The target is a BrnT family toxin from Pseudomonadota.

Target sequence: MKITFDPAKNARNILERDLPFDLVANLDWDTAIAREDRRRDYGERRMQVLGLIGVRLHVAVVTYRDDAVHVISLRKANWKEVRWYDTARG

Starting minibinder: NEYAYALEIAAKAFVAAKRAGKISPKKAKRLSKKFEKQIDELEKGEYSKGSDGFEVFISFLQELQ

All structures and binding effects described here are computed, not measured.

## Mutant 1

What does Glu8Tyr + Val15His + Ile39Phe do to the starting binder? On its first helix, Glu8 touches target Ile14 and Val15 touches target Ile14, Leu15 and Asp18. On the second, Ile39 rests against target Ala8, Ala11 and Arg12.

The mutant ranks far worse, with no reliable bound structure. The added rings may crowd the target's helix.

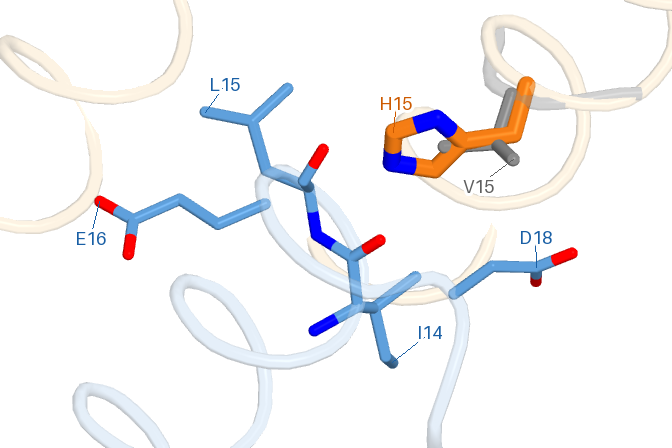
Val15His on the earlier pose near target Ile14, Leu15 and Asp18, with the old side chain gray, the new orange and target residues blue. Only one of the repeated predictions is pictured each time, with dashes for its possible hydrogen bonds; some don't hold up in repeat predictions, and the text doesn't count them.

## Mutant 2

How does Phe14Leu + Arg19Glu + Phe35His fare? Both phenylalanines contact target Leu15, and Arg19 forms a salt bridge with target Asp18.

Predicted affinity decreases sharply, and the binder's placement becomes uncertain. Glu19 would probably repel the target's aspartate, while its leucine would lose hydrophobic cover.

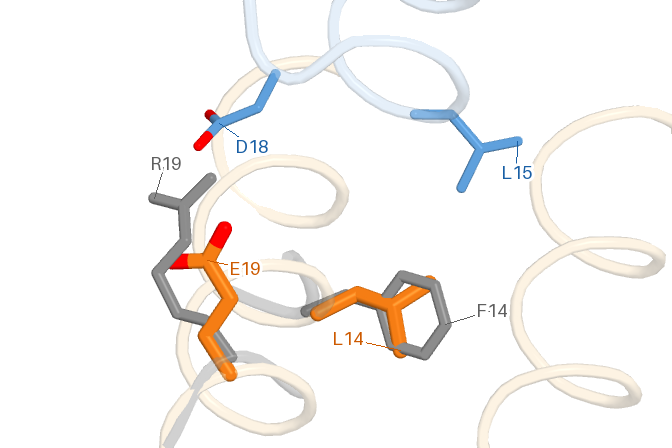
Phe14Leu and Arg19Glu on the earlier pose, near target Leu15 and Asp18.

## Mutant 3

What about Arg19Tyr + Ser32Asp + Phe35His? Arg19 pairs with target Asp18, Ser32 grazes target Leu15, and Phe35 lies against that leucine.

This mutant also ranks far worse and yields no dependable complex. Losing the salt bridge and placing more polar groups beside the leucine are both plausible causes.

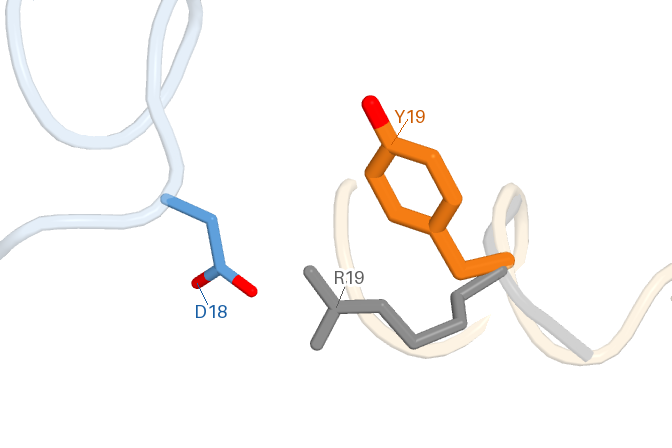
Arg19Tyr on the earlier pose, near target Asp18.

## Mutant 4

What follows from Val15Gln + Phe35Leu + Leu42Phe? Val15 meets target Ile14, Leu15 and Asp18, Phe35 meets target Leu15, and Leu42 meets target Pro7 and Ala8.

The modelled interaction gets much stronger, and this becomes the running best. Gln15 hydrogen-bonds to the backbone of target Ile14 and Leu15, while Leu35 retains target Leu15 and Phe42 retains target Ala8. Binder Tyr5 and Glu8 now reach target Pro7, and Glu8 hydrogen-bonds to target Asn10, though some packing elsewhere is lost. The glutamine's amide may anchor the end of the target helix as valine cannot, but its contribution is not isolated.

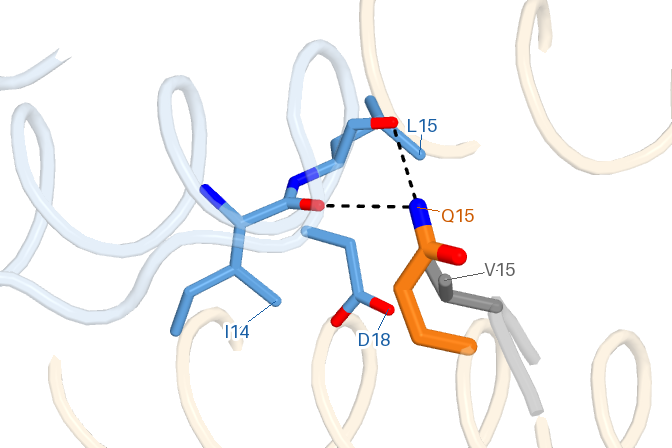
Val15Gln beside target Ile14, Leu15 and Asp18.

## Mutant 5

How does the running best respond to Leu35Gln + Glu36Arg + Ile39Val? Leu35 covers target Leu15, Glu36 sits near the like-charged target Glu16, and Ile39 contacts target Ala11 and Arg12.

The combination is predicted to be very harmful, leaving no trustworthy pose. Weaker hydrophobic packing at 35 and 39 may outweigh any relief of repulsion.

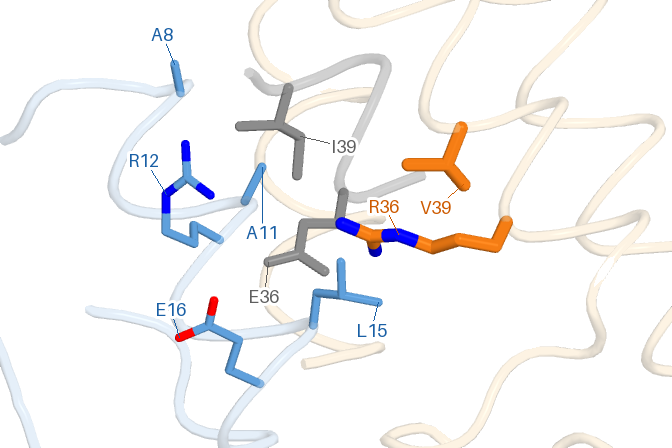
Ile39Val and Glu36Arg on the earlier pose, near target Ala11, Arg12 and Glu16.

## Mutant 6

What happens with Glu8Leu + Ile39Glu + Glu43Thr? Glu8 lies along target Pro7, Asn10 and Ala11, and Ile39 against target Ala11 and Arg12. Glu43 forms salt bridges with target Lys9 and Arg12.

Predicted affinity decreases steeply, and no convincing complex emerges. Burying a charge at 39 could be costly, as could surrendering the polar contacts at 8 and 43.

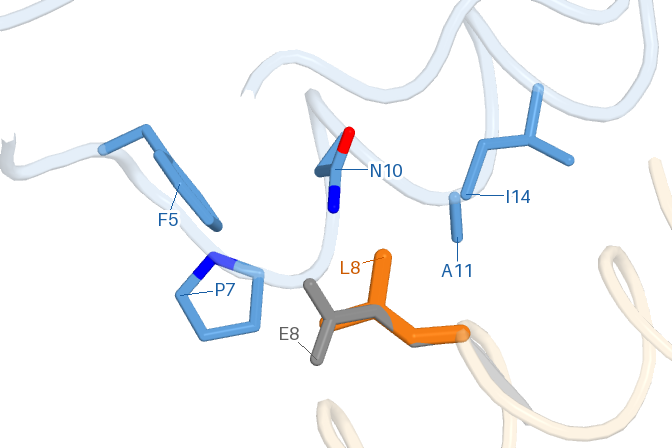
Glu8Leu on the earlier pose, near target Pro7, Asn10 and Ala11.

## Mutant 7

Where does Leu7Thr + Glu36Tyr + Glu43Gly rank? Leu7 only brushes target Ala11, Glu36 neighbors target Glu16, and Glu43 touches target Ala8 while pairing with Lys9 and Arg12.

It ranks worse than the running best. Tyr36 settles against target Arg12 and Leu15, but Gly43 has no salt bridges, and binder Tyr5 and Glu8 lose target Pro7. Glycine may also loosen the binder's helix.

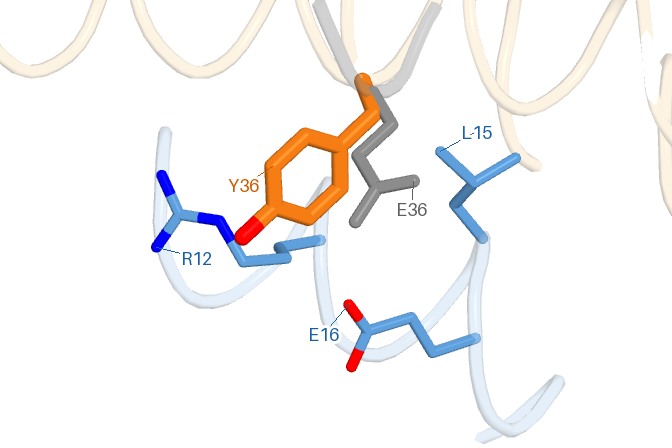
Glu36Tyr beside target Arg12, Leu15 and Glu16.

## Mutant 8

What is the effect of Tyr5Asp + Glu8Ser + Leu35Ile? Tyr5 contacts target Pro7, Glu8 spans target Pro7, Asn10 and Ala11, and Leu35 contacts target Leu15.

The modelled interaction gets much weaker. Asp5 hardly reaches the proline, Ser8 keeps the hydrogen bond to target Asn10 but covers less surface, and Ile35 stays on the leucine. Binder Gln15 switches its hydrogen bonds from target Ile14 and Leu15 to Asp18. Thinner packing and this shift may explain the loss.

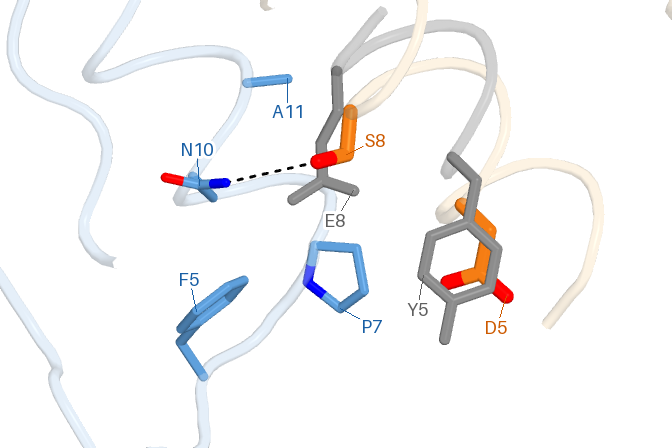
Glu8Ser and Tyr5Asp beside target Phe5, Pro7, Asn10 and Ala11.

## Mutant 9

What comes of Glu8Lys + Ala11Tyr + Asp40Glu? Glu8 hydrogen-bonds to target Asn10, binder Ala11 faces target Ala11 and Ile14, and Asp40 pairs with target Arg12.

These replacements are predicted to impair binding severely, with no reliable pose. Tyrosine probably cannot fit where alanine sits so close to the target.

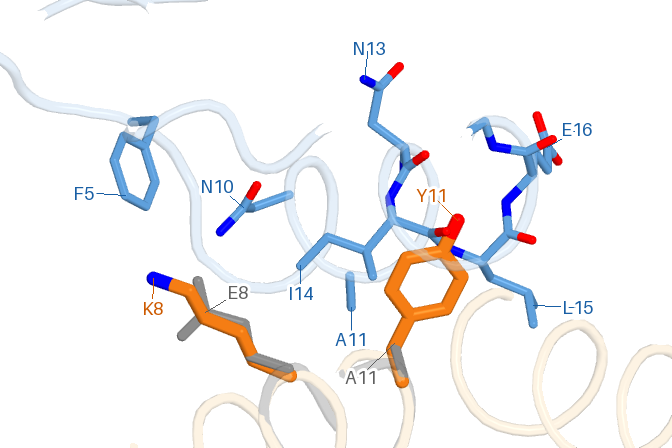
Glu8Lys and Ala11Tyr on the earlier pose, near target Asn10, Ala11 and Ile14.

## Mutant 10

And Glu8Gln + Ala11Leu + Asp40Glu? The same contacts are in play: Glu8 with target Asn10, Ala11 with target Ala11 and Ile14, and Asp40 with target Arg12.

Again the mutant ranks far worse and cannot be placed with confidence. The replacements at 8 and 40 are conservative, so suspicion falls on the bulk of Leu11.

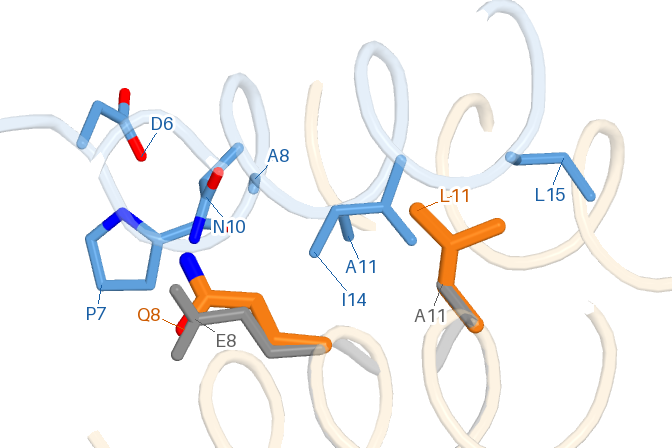
Glu8Gln and Ala11Leu on the earlier pose, near target Asn10, Ala11 and Ile14.

## Mutant 11

How does Glu8Ile + Ser32Asp + Ile39Asp compare? Glu8 runs along target Pro7, Asn10 and Ala11, Ser32 skims target Leu15, and Ile39 meets target Ala11 and Arg12.

Predicted affinity decreases greatly, and the bound arrangement is uncertain. The new aspartates would put charge beside nonpolar surface, which could mask whatever Ile8 does.

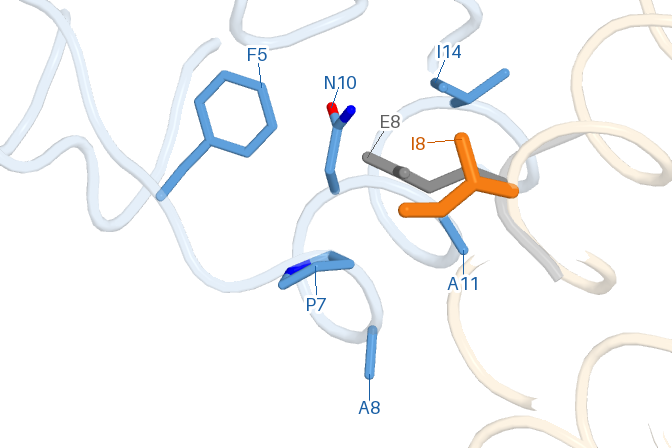
Glu8Ile on the earlier pose, near target Phe5, Pro7, Asn10 and Ala11.

## Mutant 12

What changes with Phe14Met + Glu36Gly + Glu43Pro? Phe14 rests on target Leu15, Glu36 is close to target Glu16, and Glu43 pairs with target Lys9 and Arg12.

The modelled interaction gets weaker. Met14 scarcely touches the leucine, the Gly36 backbone hydrogen-bonds to target Arg12, and Pro43 contacts target Ala8 without salt bridges. Reduced packing and two residues ill-suited to helices are likely contributors.

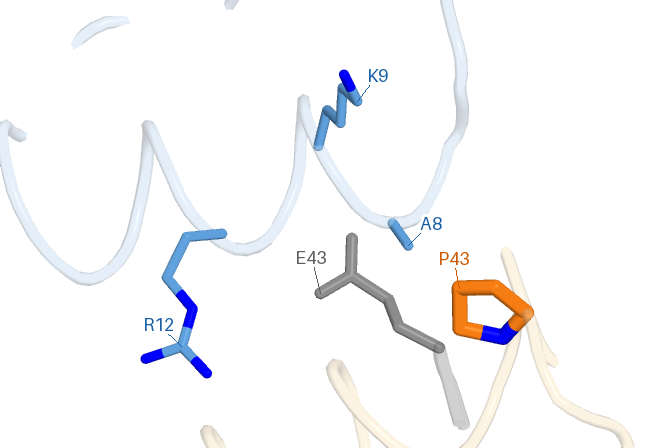
Glu43Pro beside target Ala8, Lys9 and Arg12.

## Mutant 13

What does Glu36Tyr + Asp40Glu + Glu43Leu bring? Glu36 lies near target Glu16, Asp40 pairs with target Arg12, and Glu43 with target Lys9 and Arg12.

The set is predicted to be harmless but no improvement, so the running best stays. Tyr36 contacts target Leu15 and Glu16, Glu40 preserves its salt bridge, and Leu43 lies against target Ala8 and Arg12. New packing may compensate for the charge pairs lost at 43.

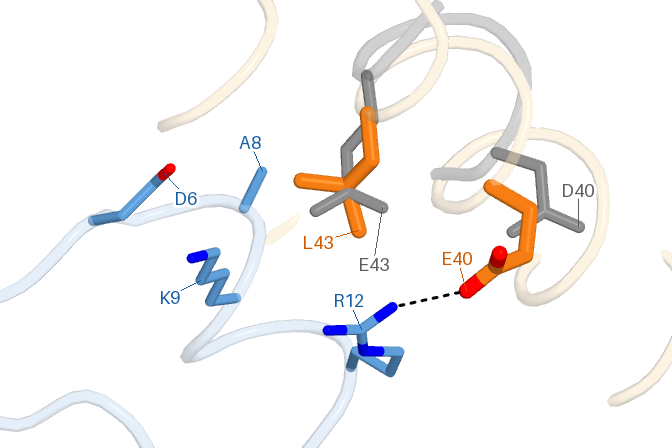
Glu43Leu and Asp40Glu beside target Ala8, Lys9 and Arg12.

## Mutant 14

What results from Leu7Lys + Ala11Arg + Phe42Asn? Leu7 grazes target Ala11, binder Ala11 contacts target Ala11 and Ile14, and Phe42 covers target Ala8.

This ranks far worse, without a credible complex. A long, charged arginine probably suits the tight site at 11 poorly, and the other replacements remove hydrophobic surface.

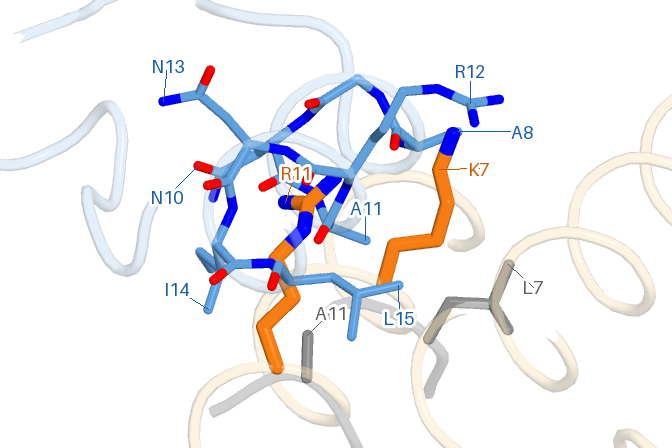
Ala11Arg and Leu7Lys on the earlier pose, near target Ala11 and Ile14.

## Mutant 15

How does Ala11Asp + Lys12Phe + Ile39Val turn out? Binder Ala11 and Lys12 both touch target Ile14, while Ile39 touches target Ala11 and Arg12.

The changes are predicted to be strongly harmful, and the pose is unresolved. Asp11 would press a charge against nonpolar residues, though either other replacement could share the blame.

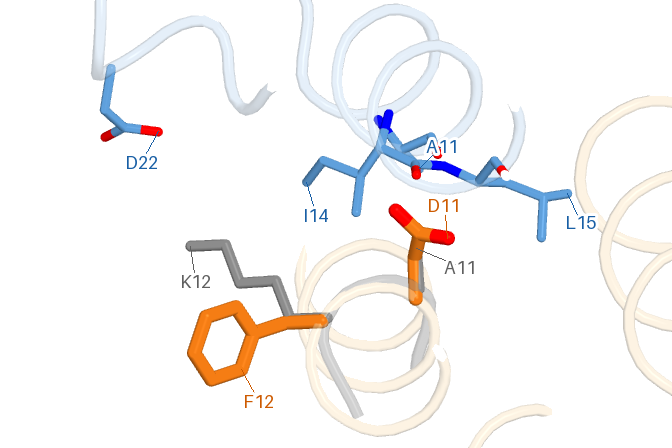
Ala11Asp and Lys12Phe on the earlier pose, near target Ala11, Ile14 and Asp22.

## Mutant 16

What happens with Glu8Ile + Ser32Ala + Phe42Ile? Glu8 contacts target Pro7, Asn10 and Ala11, hydrogen-bonding to the asparagine. Ser32 brushes target Leu15, and Phe42 sits on target Ala8.

Predicted affinity increases, making this the running best. Ile8 gives up the hydrogen bond but extends its packing to target Phe5, while Ala32 and Ile42 touch the target only lightly. Binder Glu36 gains a salt bridge with target Arg12, Lys12 regains target Pro20, and Ile39 regains target Ala8. Isoleucine plausibly suits this largely nonpolar patch, suggesting that the aspartates caused the decline in mutant 11.

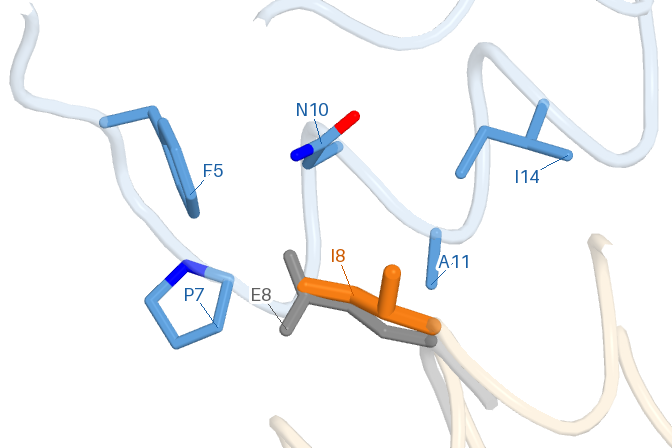
Glu8Ile beside target Phe5, Pro7, Asn10 and Ala11.

## Mutant 17

What does Ala4His + Ile8Val + Ala11Val do? Ala4 touches target Pro7, Ile8 covers target Phe5, Pro7, Asn10 and Ala11, and binder Ala11 meets target Ile14.

The modelled interaction gets far weaker. His4 keeps the proline contact and Val11 touches target Ala11 and Ile14, but Val8 makes only glancing contacts and binder Tyr5 loses target Pro7. Extra bulk at 11 may hold the shortened side chain at 8 away from its patch.

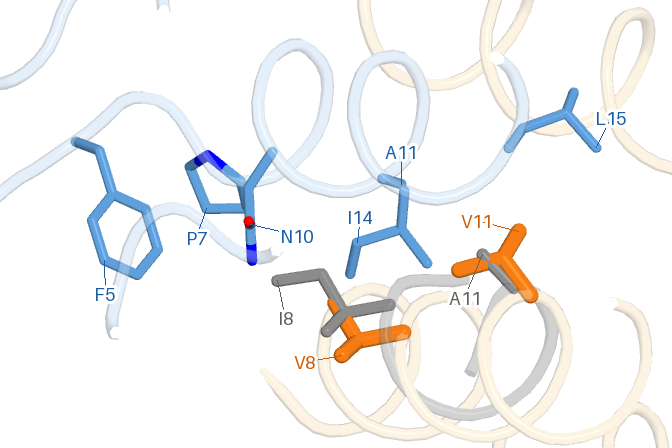
Ile8Val and Ala11Val beside target Phe5, Pro7, Ala11 and Ile14.

## Mutant 18

How does Ala11Val + Phe14Leu + Leu35Gly perform? Binder Ala11 contacts target Ile14, and Phe14 and Leu35 flank target Leu15.

The replacements are predicted to impair binding greatly, leaving no dependable pose. They probably crowd position 11 while uncovering the target's leucine.

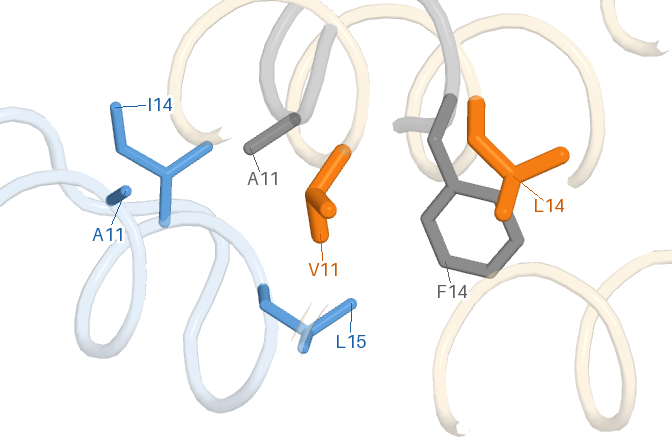
Ala11Val and Phe14Leu on the earlier pose, near target Ala11, Ile14 and Leu15.

## What does this target want from a binder?

Mutant 16 is the overall best, ranking far better than the start with a confidently modelled interface. It carries Glu8Ile + Val15Gln + Ser32Ala + Phe35Leu + Phe42Ile relative to a starting chain with phenylalanine at 42; since the actual start has leucine there, that net replacement is Leu42Ile.

Final sequence: NEYAYALIIAAKAFQAAKRAGKISPKKAKRLAKKLEKQIDEIEKGEYSKGSDGFEVFISFLQELQ

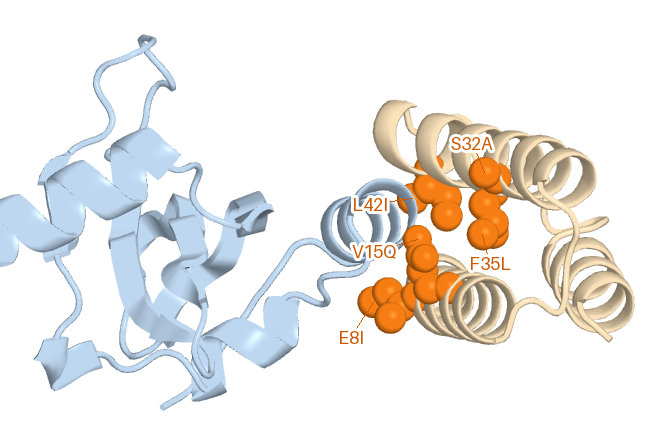
The final complex, with the target pale blue, the binder pale orange and side chains differing from the start as orange spheres.

The predictions favor hydrophobic packing along the target's helix from Pro7 to Leu15, although no replacement was tested alone. Binder Ile8 reaches target Phe5 and Pro7, Phe14 and Leu35 flank target Leu15, and Ile39 covers target Ala8, Ala11 and Arg12. Binder position 11 appears to need alanine's small size: every mutant changing it, or changing Ile39, ranks far worse.

Around this core, the predictions favor Gln15 for hydrogen bonds to the target backbone, Arg19 opposite target Asp18, and acidic residues at 36, 40 and 43 near target Arg12, though tyrosine at 36 with leucine at 43 is tolerated. They argue against bulk at 11, charge at 11, 32 or 39, polar side chains at 35, and glycine or proline in the contacting stretch of the second helix.